The target is the TetR transcriptional regulator CgmR-like C-terminal domain-containing protein from Actinocatenispora rupis.

Target sequence: MDQISPRIRTTLQDYALEGDPAGIARLGTVVAAGNKPWFADEFAQTLRAGLFTAQWWGTTLYDDDWTEAQADDLDEDLREIWGAVAPGRAYPLDAPGG

Starting binder sequence: SAAAELAEAERRIEAIADRAVERLRRRGIEITPEQKERAKRFALDYLEGEGAELFRDEPDLQSLFIKIARVMIRLRLNILRKAQ

Folding the sequences together gives this model.
């Protein structure tokens, strides 16, 4: 995987624009209801491929020129989304064997 | 109802503003609760057509204000779009 899929991008824009906490929670509800059953696994694949860069995230969700100065903000957003769409599953970048 | 939808939009704006303030604090930009409330009130007035120039001498506060106003516009448009 060398590009972020359009359906990941569109879904993030529809639910997580500007880091909206209520939107992220609603995405979790949508996924739990069986809508977008592909989202959690594709999000994890995209995350492991390193494709969610600060630059892409800032432009796509914040209309803002993020750099590595926003790495902690990016990590917070990614972890919040994962917790909402895959409750009880370990964050993909936190290696299970440690 | 329209009143319930507006109340929900204001709650979402509050949460987004709180996160923006916290992230600015990490970059060394301190926003007081009074400044946050001014930015929120000004953002509401911006949606009604005024006032991004009022803080031009405080560019960090103006930047926060503009981001909040843009979020509020997009959230209102999303709520209206979904009400169709």

All structures and effects described here are computed predictions, not measurements.

## Variant 1: R19K

Arg19 lies in the binder's first helix. Its contacts are unknown, because the starting design cannot be placed reliably on the target.

The predicted effect of R19K on binding is favorable, and it becomes the running best. Lys19 hydrogen-bonds to the backbone of the target's Gly19 and forms salt bridges with its Asp77 and Glu80. A positive charge suits this acidic patch, but arginine is also positive, so charge alone cannot explain the gain.

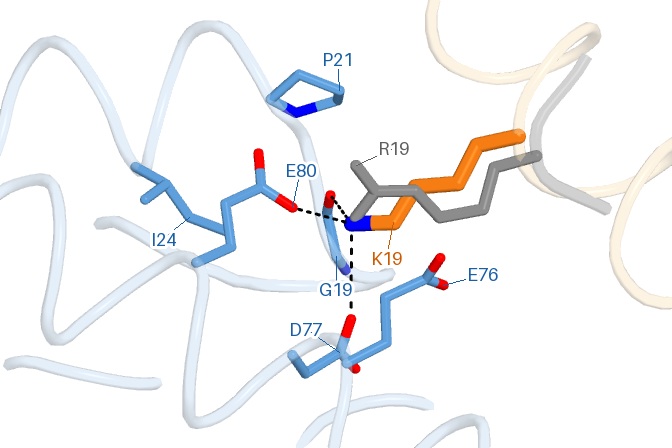
R19K, with the old side chain in gray, the new one in orange, and target residues including Gly19, Asp77 and Glu80 in blue. These views use one predicted model apiece and draw its polar contacts as dashes; the text follows the consensus of the predictions, so the two can differ.

## Variant 2: I16M, R27L, S63T

In the binder's first helix, Ile16 rests against the target's Asp20 and Arg27 pairs with its Asp73. Ser63, in the fourth helix, has no lasting contact.

With the running best as the baseline, these substitutions lower predicted affinity and are dropped. Met16 packs against the target's Glu18 and Asp20, Leu27 only grazes its Ala69 and Gln70, and Thr63 stays unengaged. Losing the Asp73 salt bridge is a plausible cost, though no single substitution can be blamed.

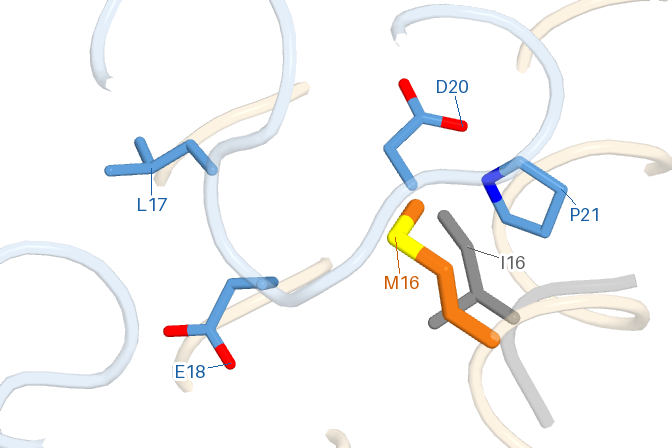
I16M beside target residues Leu17, Glu18, Asp20 and Pro21.

## Variant 3: K19Y

Tyrosine replaces the binder's Lys19, which links the target's Gly19 backbone, Asp77 and Glu80.

Put simply, K19Y is expected to make this binder stick far less tightly, so lysine stays. The model no longer finds a dependable binding position. A bulky, neutral ring cannot form salt bridges, which suggests that positive charge here helps anchor the complex.

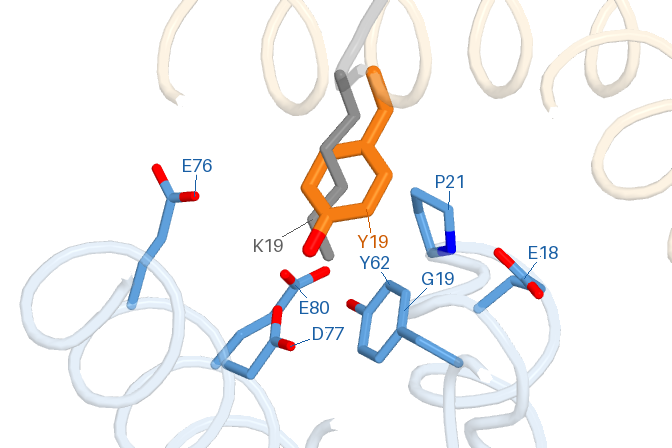
K19Y laid onto the earlier design's pose, near target residues including Gly19, Asp77 and Glu80.

## Variant 4: L54A

Leu54, in the binder's third helix, makes no consistent contact with the target.

Per the model, binding after L54A moves neither clearly up nor down, and the running best stands. Ala54 is also off the interface. The binder's Arg70 swaps its salt bridge from the target's Asp20 to Glu18, among other rearrangements that apparently balance out.

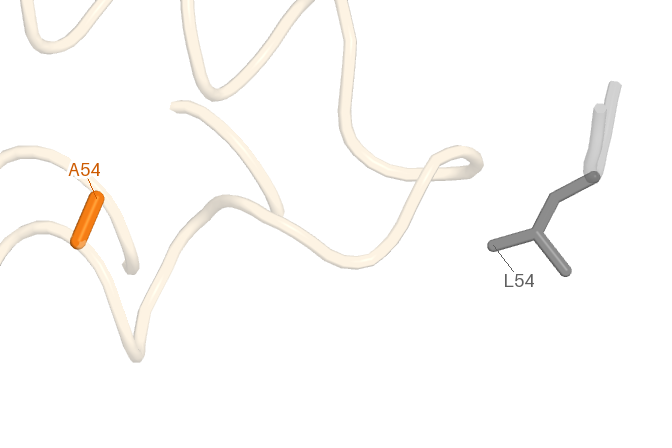
L54A, with the old binder laid onto the new pose and no target residue near enough to draw.

## Variant 5: K19R, R70K

The binder's Lys19 holds the target's Gly19, Asp77 and Glu80. Arg70, in the fourth helix, packs along the target's Leu17, Glu18 and Asp20, bonding to the Leu17 backbone and pairing with Asp20.

On a quick pass, the pair seems to hurt predicted binding and is set aside. Both new residues keep the old contacts, but the binder's Arg23 loses a hydrogen bond to the backbone of the target's Asp73. Even swaps that preserve charge may disturb a neighbor.

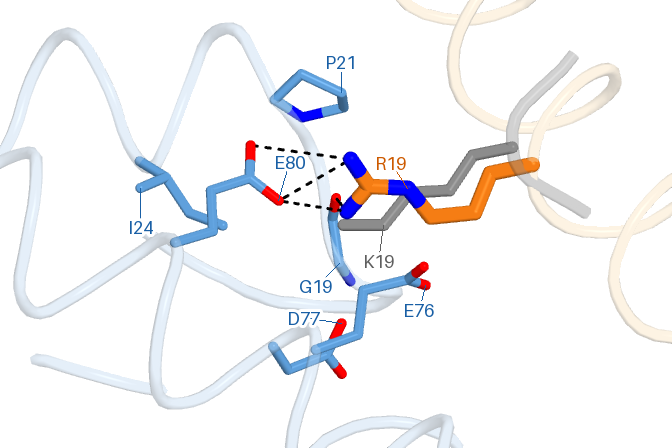
K19R near target residues including Gly19, Asp77 and Glu80.

## Variant 6: A20K, Y46G

Neither Ala20, in the binder's first helix, nor Tyr46, in a loop, touches the target steadily.

When introduced into this binder, A20K and Y46G improve predicted binding, and both are carried forward. Lys20 forms a salt bridge with the target's Glu18, while Gly46 makes no contact. The pose shifts: the binder's Lys67 pairs with the target's Asp64, Val71 meets Glu18 and Arg74 meets Leu17, while Arg70 loses its bridge to Asp20. The added charge probably suits this acidic loop, but the glycine may also contribute.

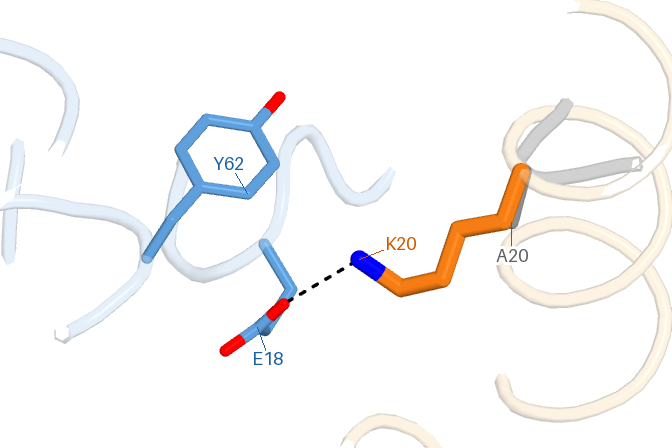
A20K beside the target's Glu18 and Tyr62.

## Variant 7: S63K, V71T, L75F

These positions all lie in the binder's fourth helix. Val71 packs against the target's Glu18, while Ser63 and Leu75 have no regular partner.

The computed effect on binding is favorable, making this variant the running best. Lys63 pairs with the target's Asp64, and the binder's Lys67 switches from Asp64 to Glu18. Thr71 stays against Glu18, and Phe75 brushes the target's Asp20. Better charge pairing could explain the gain, though the credit cannot be divided.

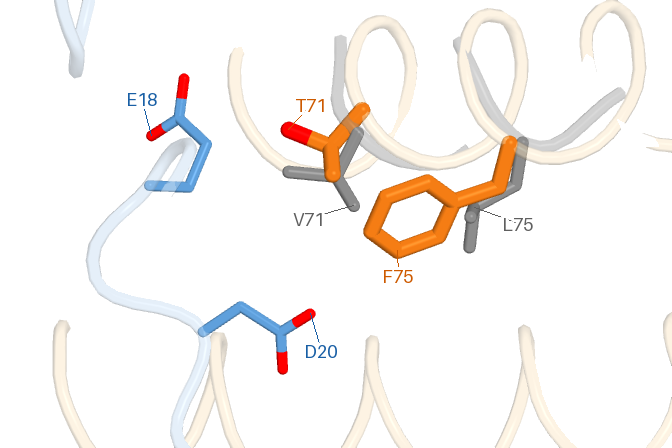
V71T and L75F near the target's Glu18 and Asp20.

## Variant 8: K19R, A39V, T71I

The binder's Lys19 engages the target's Gly19, Asp77 and Glu80, and Thr71 leans on its Glu18. Ala39, in the second helix, has no stable contact.

Against the running best, these substitutions keep predicted affinity near baseline and are not adopted. Arg19 retains Gly19 and Glu80 but loses Asp77, Ile71 still packs against Glu18, and Val39 remains unengaged. Unless opposing effects cancel, arginine is tolerable at 19 in this setting, and position 71 does not need a hydroxyl.

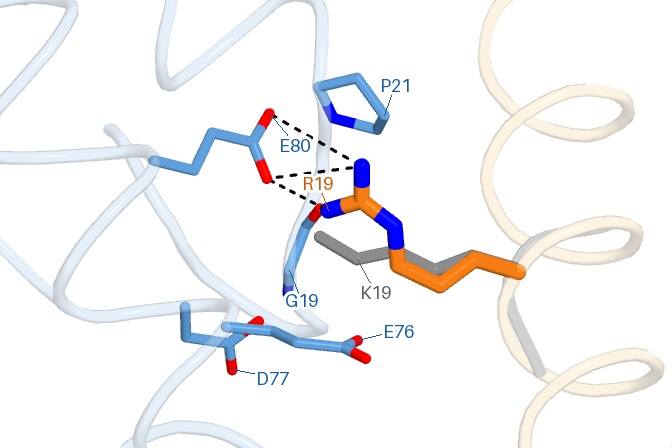
K19R near target residues including Gly19, Asp77 and Glu80.

## Variant 9: T71S, R74Y

In the binder's fourth helix, Thr71 touches the target's Glu18, while Arg74 packs against its Leu17 and pairs with Glu18.

In short, the pair is predicted to loosen the binder's grip, and neither substitution is kept. Ser71 and Tyr74 preserve the packing, but tyrosine cannot keep the salt bridge. The binder's Lys67 also leaves Glu18 for the target's Asp64, which Lys63 releases. Weaker charge pairing around Glu18 may be responsible.

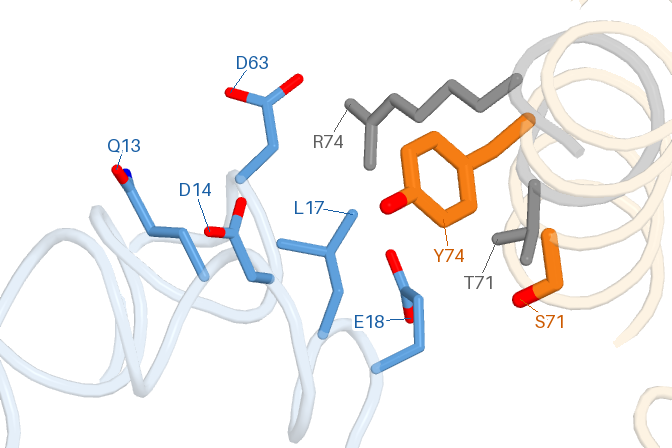
R74Y and T71S near target residues including Leu17, Glu18 and Asp63.

## Variant 10: A9V

Ala9 sits early in the binder's first helix, without a steady contact on the target.

According to the model, A9V moves binding downward, so alanine remains. Val9 makes no contact either, leaving the loss unexplained by the interface. Valine's lower preference for helices is one possibility.

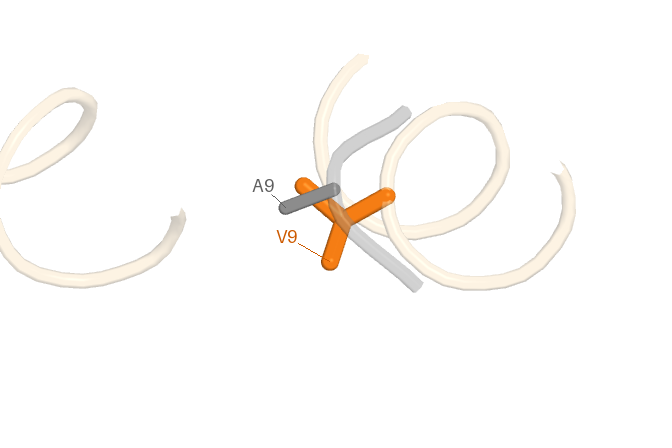
A9V, with no target residue close enough to show.

## Variant 11: T71S

This time the binder's Thr71, which rests on the target's Glu18, changes alone.

At first look, T71S seems to hurt predicted binding, and threonine is retained. Ser71 adds a hydrogen bond to Glu18, and the binder's Arg74 gains one to the target's Leu61 backbone. However, the binder's Lys63 and Lys67 lose their salt bridges to Asp64 and Glu18, as in variant 9. A branched side chain, as in valine, threonine or isoleucine, may hold this helix in a better position.

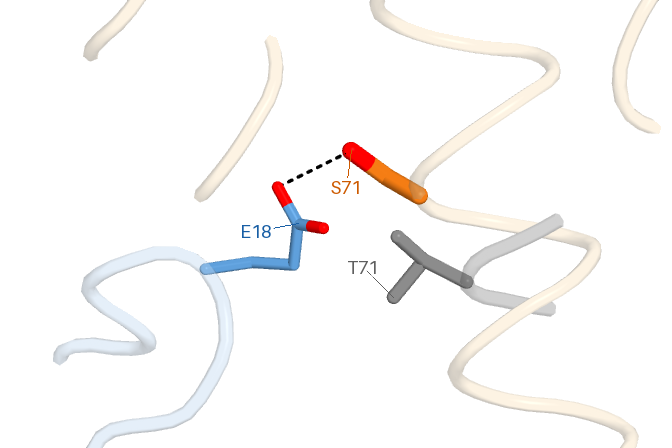
T71S beside the target's Glu18.

## Variant 12: N78E

Asn78, late in the binder's fourth helix, has no persistent target contact.

Once introduced, N78E improves modelled binding and joins the running best. Glu78 does not engage the target either, so contacts offer no explanation. Glutamate favors helices more than asparagine does and might steady this part of the binder.

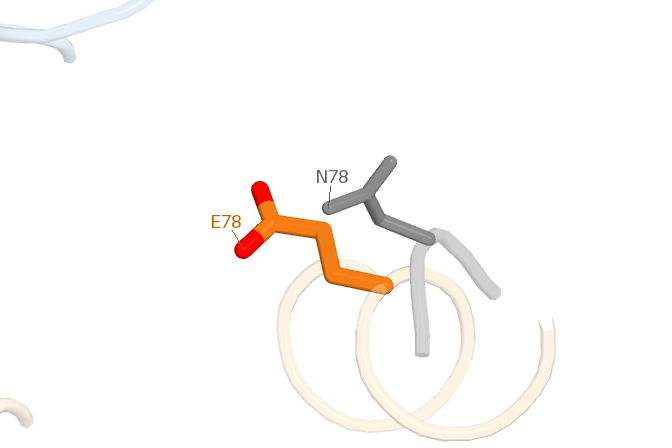
N78E, with no target residue in drawing range.

## Variant 13: E10D

Glu10, in the binder's first helix, makes no sustained contact with the target.

For predicted binding, E10D is unfavorable, and it is discarded. Asp10 keeps the charge and likewise finds no partner. The cause may be internal, since aspartate generally suits helices less well than glutamate.

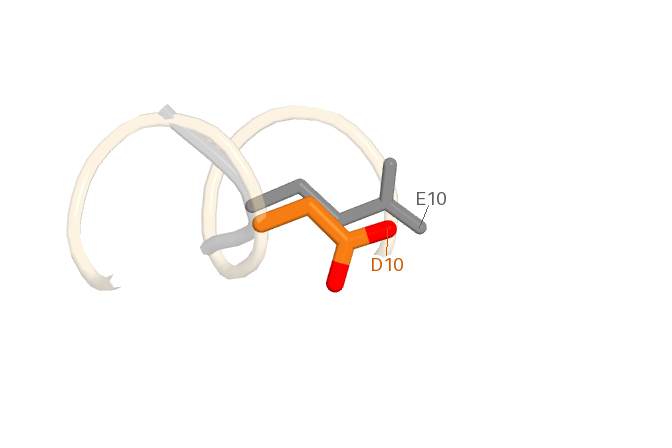
E10D, with no target residue near enough to appear.

## Variant 14: I16V

Ile16, in the binder's first helix, packs against the target's Asp20.

Relative to the running best, I16V sharply lowers predicted affinity, so isoleucine stays. Val16 still touches Asp20, and the binder's Phe75 now packs there too. The contacts do not account for so large a drop, although the shorter side chain may fill the space less snugly.

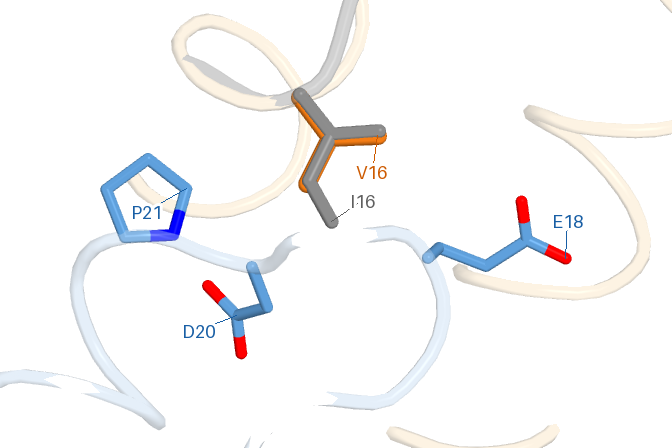
I16V beside the target's Glu18, Asp20 and Pro21.

## Variant 15: A15G

The methyl group of Ala15, in the binder's first helix, lies against the target's Pro21.

Simply put, A15G is expected to make the binder hold less tightly, and it is not kept. Gly15 hardly reaches Pro21. The binder's Arg12 loses its packing on the target's Ala22, and a new salt bridge from the binder's Glu8 to the target's Arg26 does not compensate. Glycine probably costs both a nonpolar contact and some helix stability.

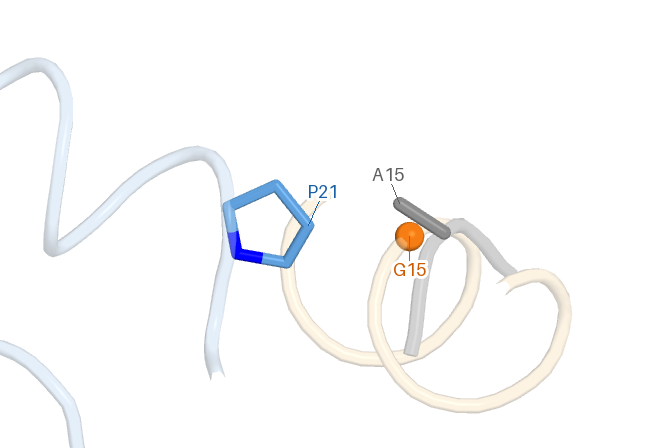
A15G next to the target's Pro21.

## Variant 16: E8A, R12G, R27E

Along the binder's first helix, Glu8 skims the target's Ala22 and Arg27 pairs with its Asp73. Arg12 pairs with the target's Asp20 and packs against Ala22, though it lies near the target's similarly charged Arg26.

Per the model, binding moves steeply downward, and the running best is unchanged. None of the new residues keeps a steady contact, and the binder's Lys63 and Lys67 lose their salt bridges as well. Removing positive charges and placing a glutamate near Asp73 likely suits this acidic surface poorly, though the individual effects are unresolved.

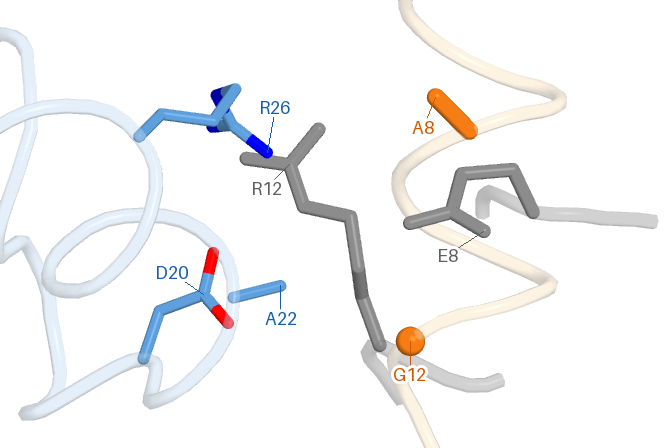
R12G and E8A near the target's Asp20, Ala22 and Arg26.

## Variant 17: Q35M

Gln35 belongs to the binder's second helix and has no regular contact with the target.

A quick read of the prediction is that Q35M badly hurts binding, so glutamine is kept. Met35 also stays off the interface, and the contacts give no reason for the loss.

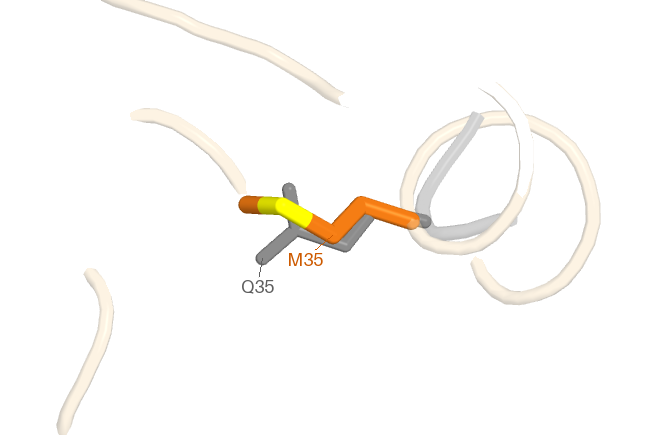
Q35M, with no target residue close enough to draw.

## Variant 18: R12I, K63H

The binder's Arg12 pairs with the target's Asp20 and rests on its Ala22, while Lys63 pairs with the target's Asp64.

When introduced together, R12I and K63H greatly impair predicted binding and are dropped. Ile12 keeps only the Ala22 packing, and His63 hydrogen-bonds to Asp64 in place of the salt bridge. Lost charge pairing is the likely cost, apparently outweighing any relief from repulsion by the target's Arg26.

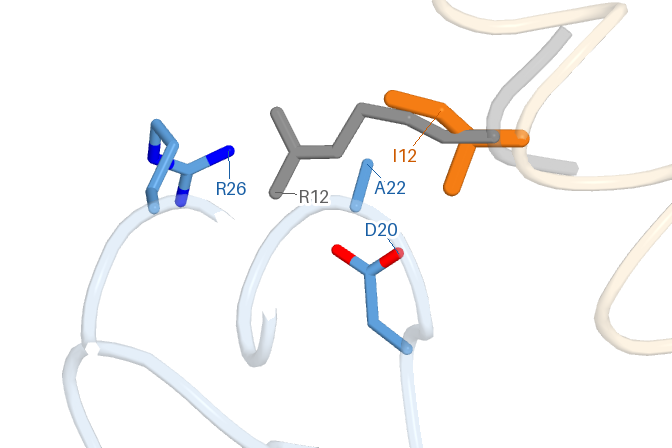
R12I near the target's Asp20, Ala22 and Arg26.

## Variant 19: I13V, K63R

Ile13, in the binder's first helix, has no lasting target contact, whereas Lys63 forms its salt bridge with the target's Asp64.

The pair has essentially no effect on computed binding, and the running best stands. Val13 remains unengaged, and Arg63 only grazes Asp64. That salt bridge may therefore be dispensable, which hints that Arg12 mattered more in variant 18.

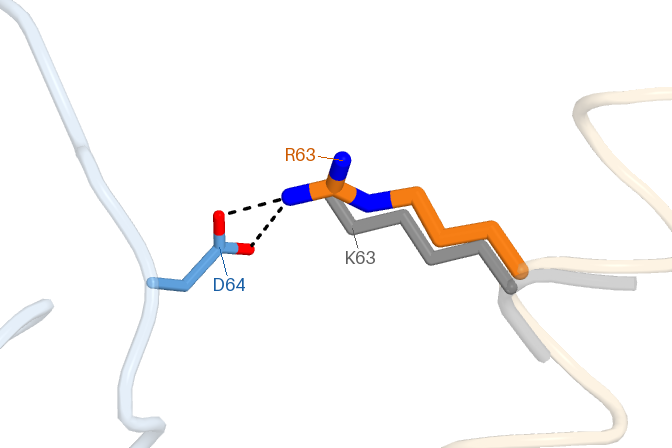
K63R beside the target's Asp64.

## The resulting binder

The best design overall is variant 12, carrying R19K, A20K, Y46G, S63K, V71T, L75F and N78E. Its interface is modelled with confidence, and it is predicted to bind far better than the start.

Final binder sequence: SAAAELAEAERRIEAIADKKVERLRRRGIEITPEQKERAKRFALDGLEGEGAELFRDEPDLQKLFIKIARTMIRFRLEILRKAQ

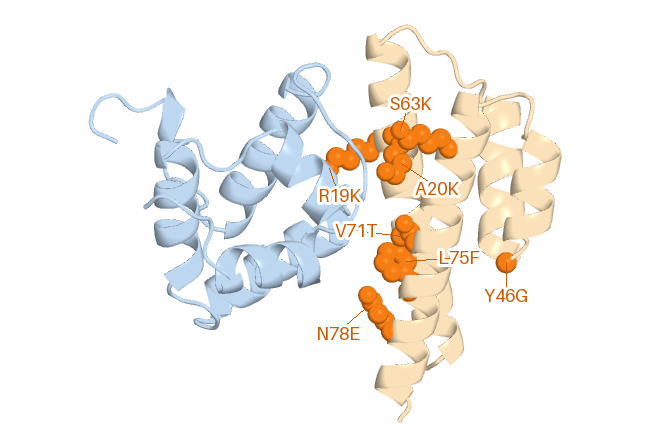
The whole final complex, with the target in pale blue, the binder in pale orange, and side chains that differ from the start as orange spheres.

The predictions favor long, positive side chains facing this acidic target. On the binder's first helix, Arg12 meets the target's Asp20, Lys19 meets Gly19, Asp77 and Glu80, and Lys20 meets Glu18. The binder's Arg23 bonds to the target's Tyr62, Asp73, Glu76 and Asp77, with its Arg26 and Arg27 also converging on Asp73. Positions 23 and 26 are never varied, so their importance is inferred from contacts alone. On the fourth helix, Lys67 engages the target's Glu18 and Tyr62 backbone, Arg74 rests on Leu17, and Lys63 adds a possibly optional bridge to Asp64.

Between these charges, the predictions favor close packing: alanine at binder position 15 against the target's Pro21, isoleucine at 16 against its Asp20, and a branched residue at 71. They disfavor shrinking these side chains, putting tyrosine at 19, or trading the arginines at the interface for neutral or acidic residues. They also urge caution away from the interface, where A9V, E10D and Q35M all weaken modelled binding without touching the target.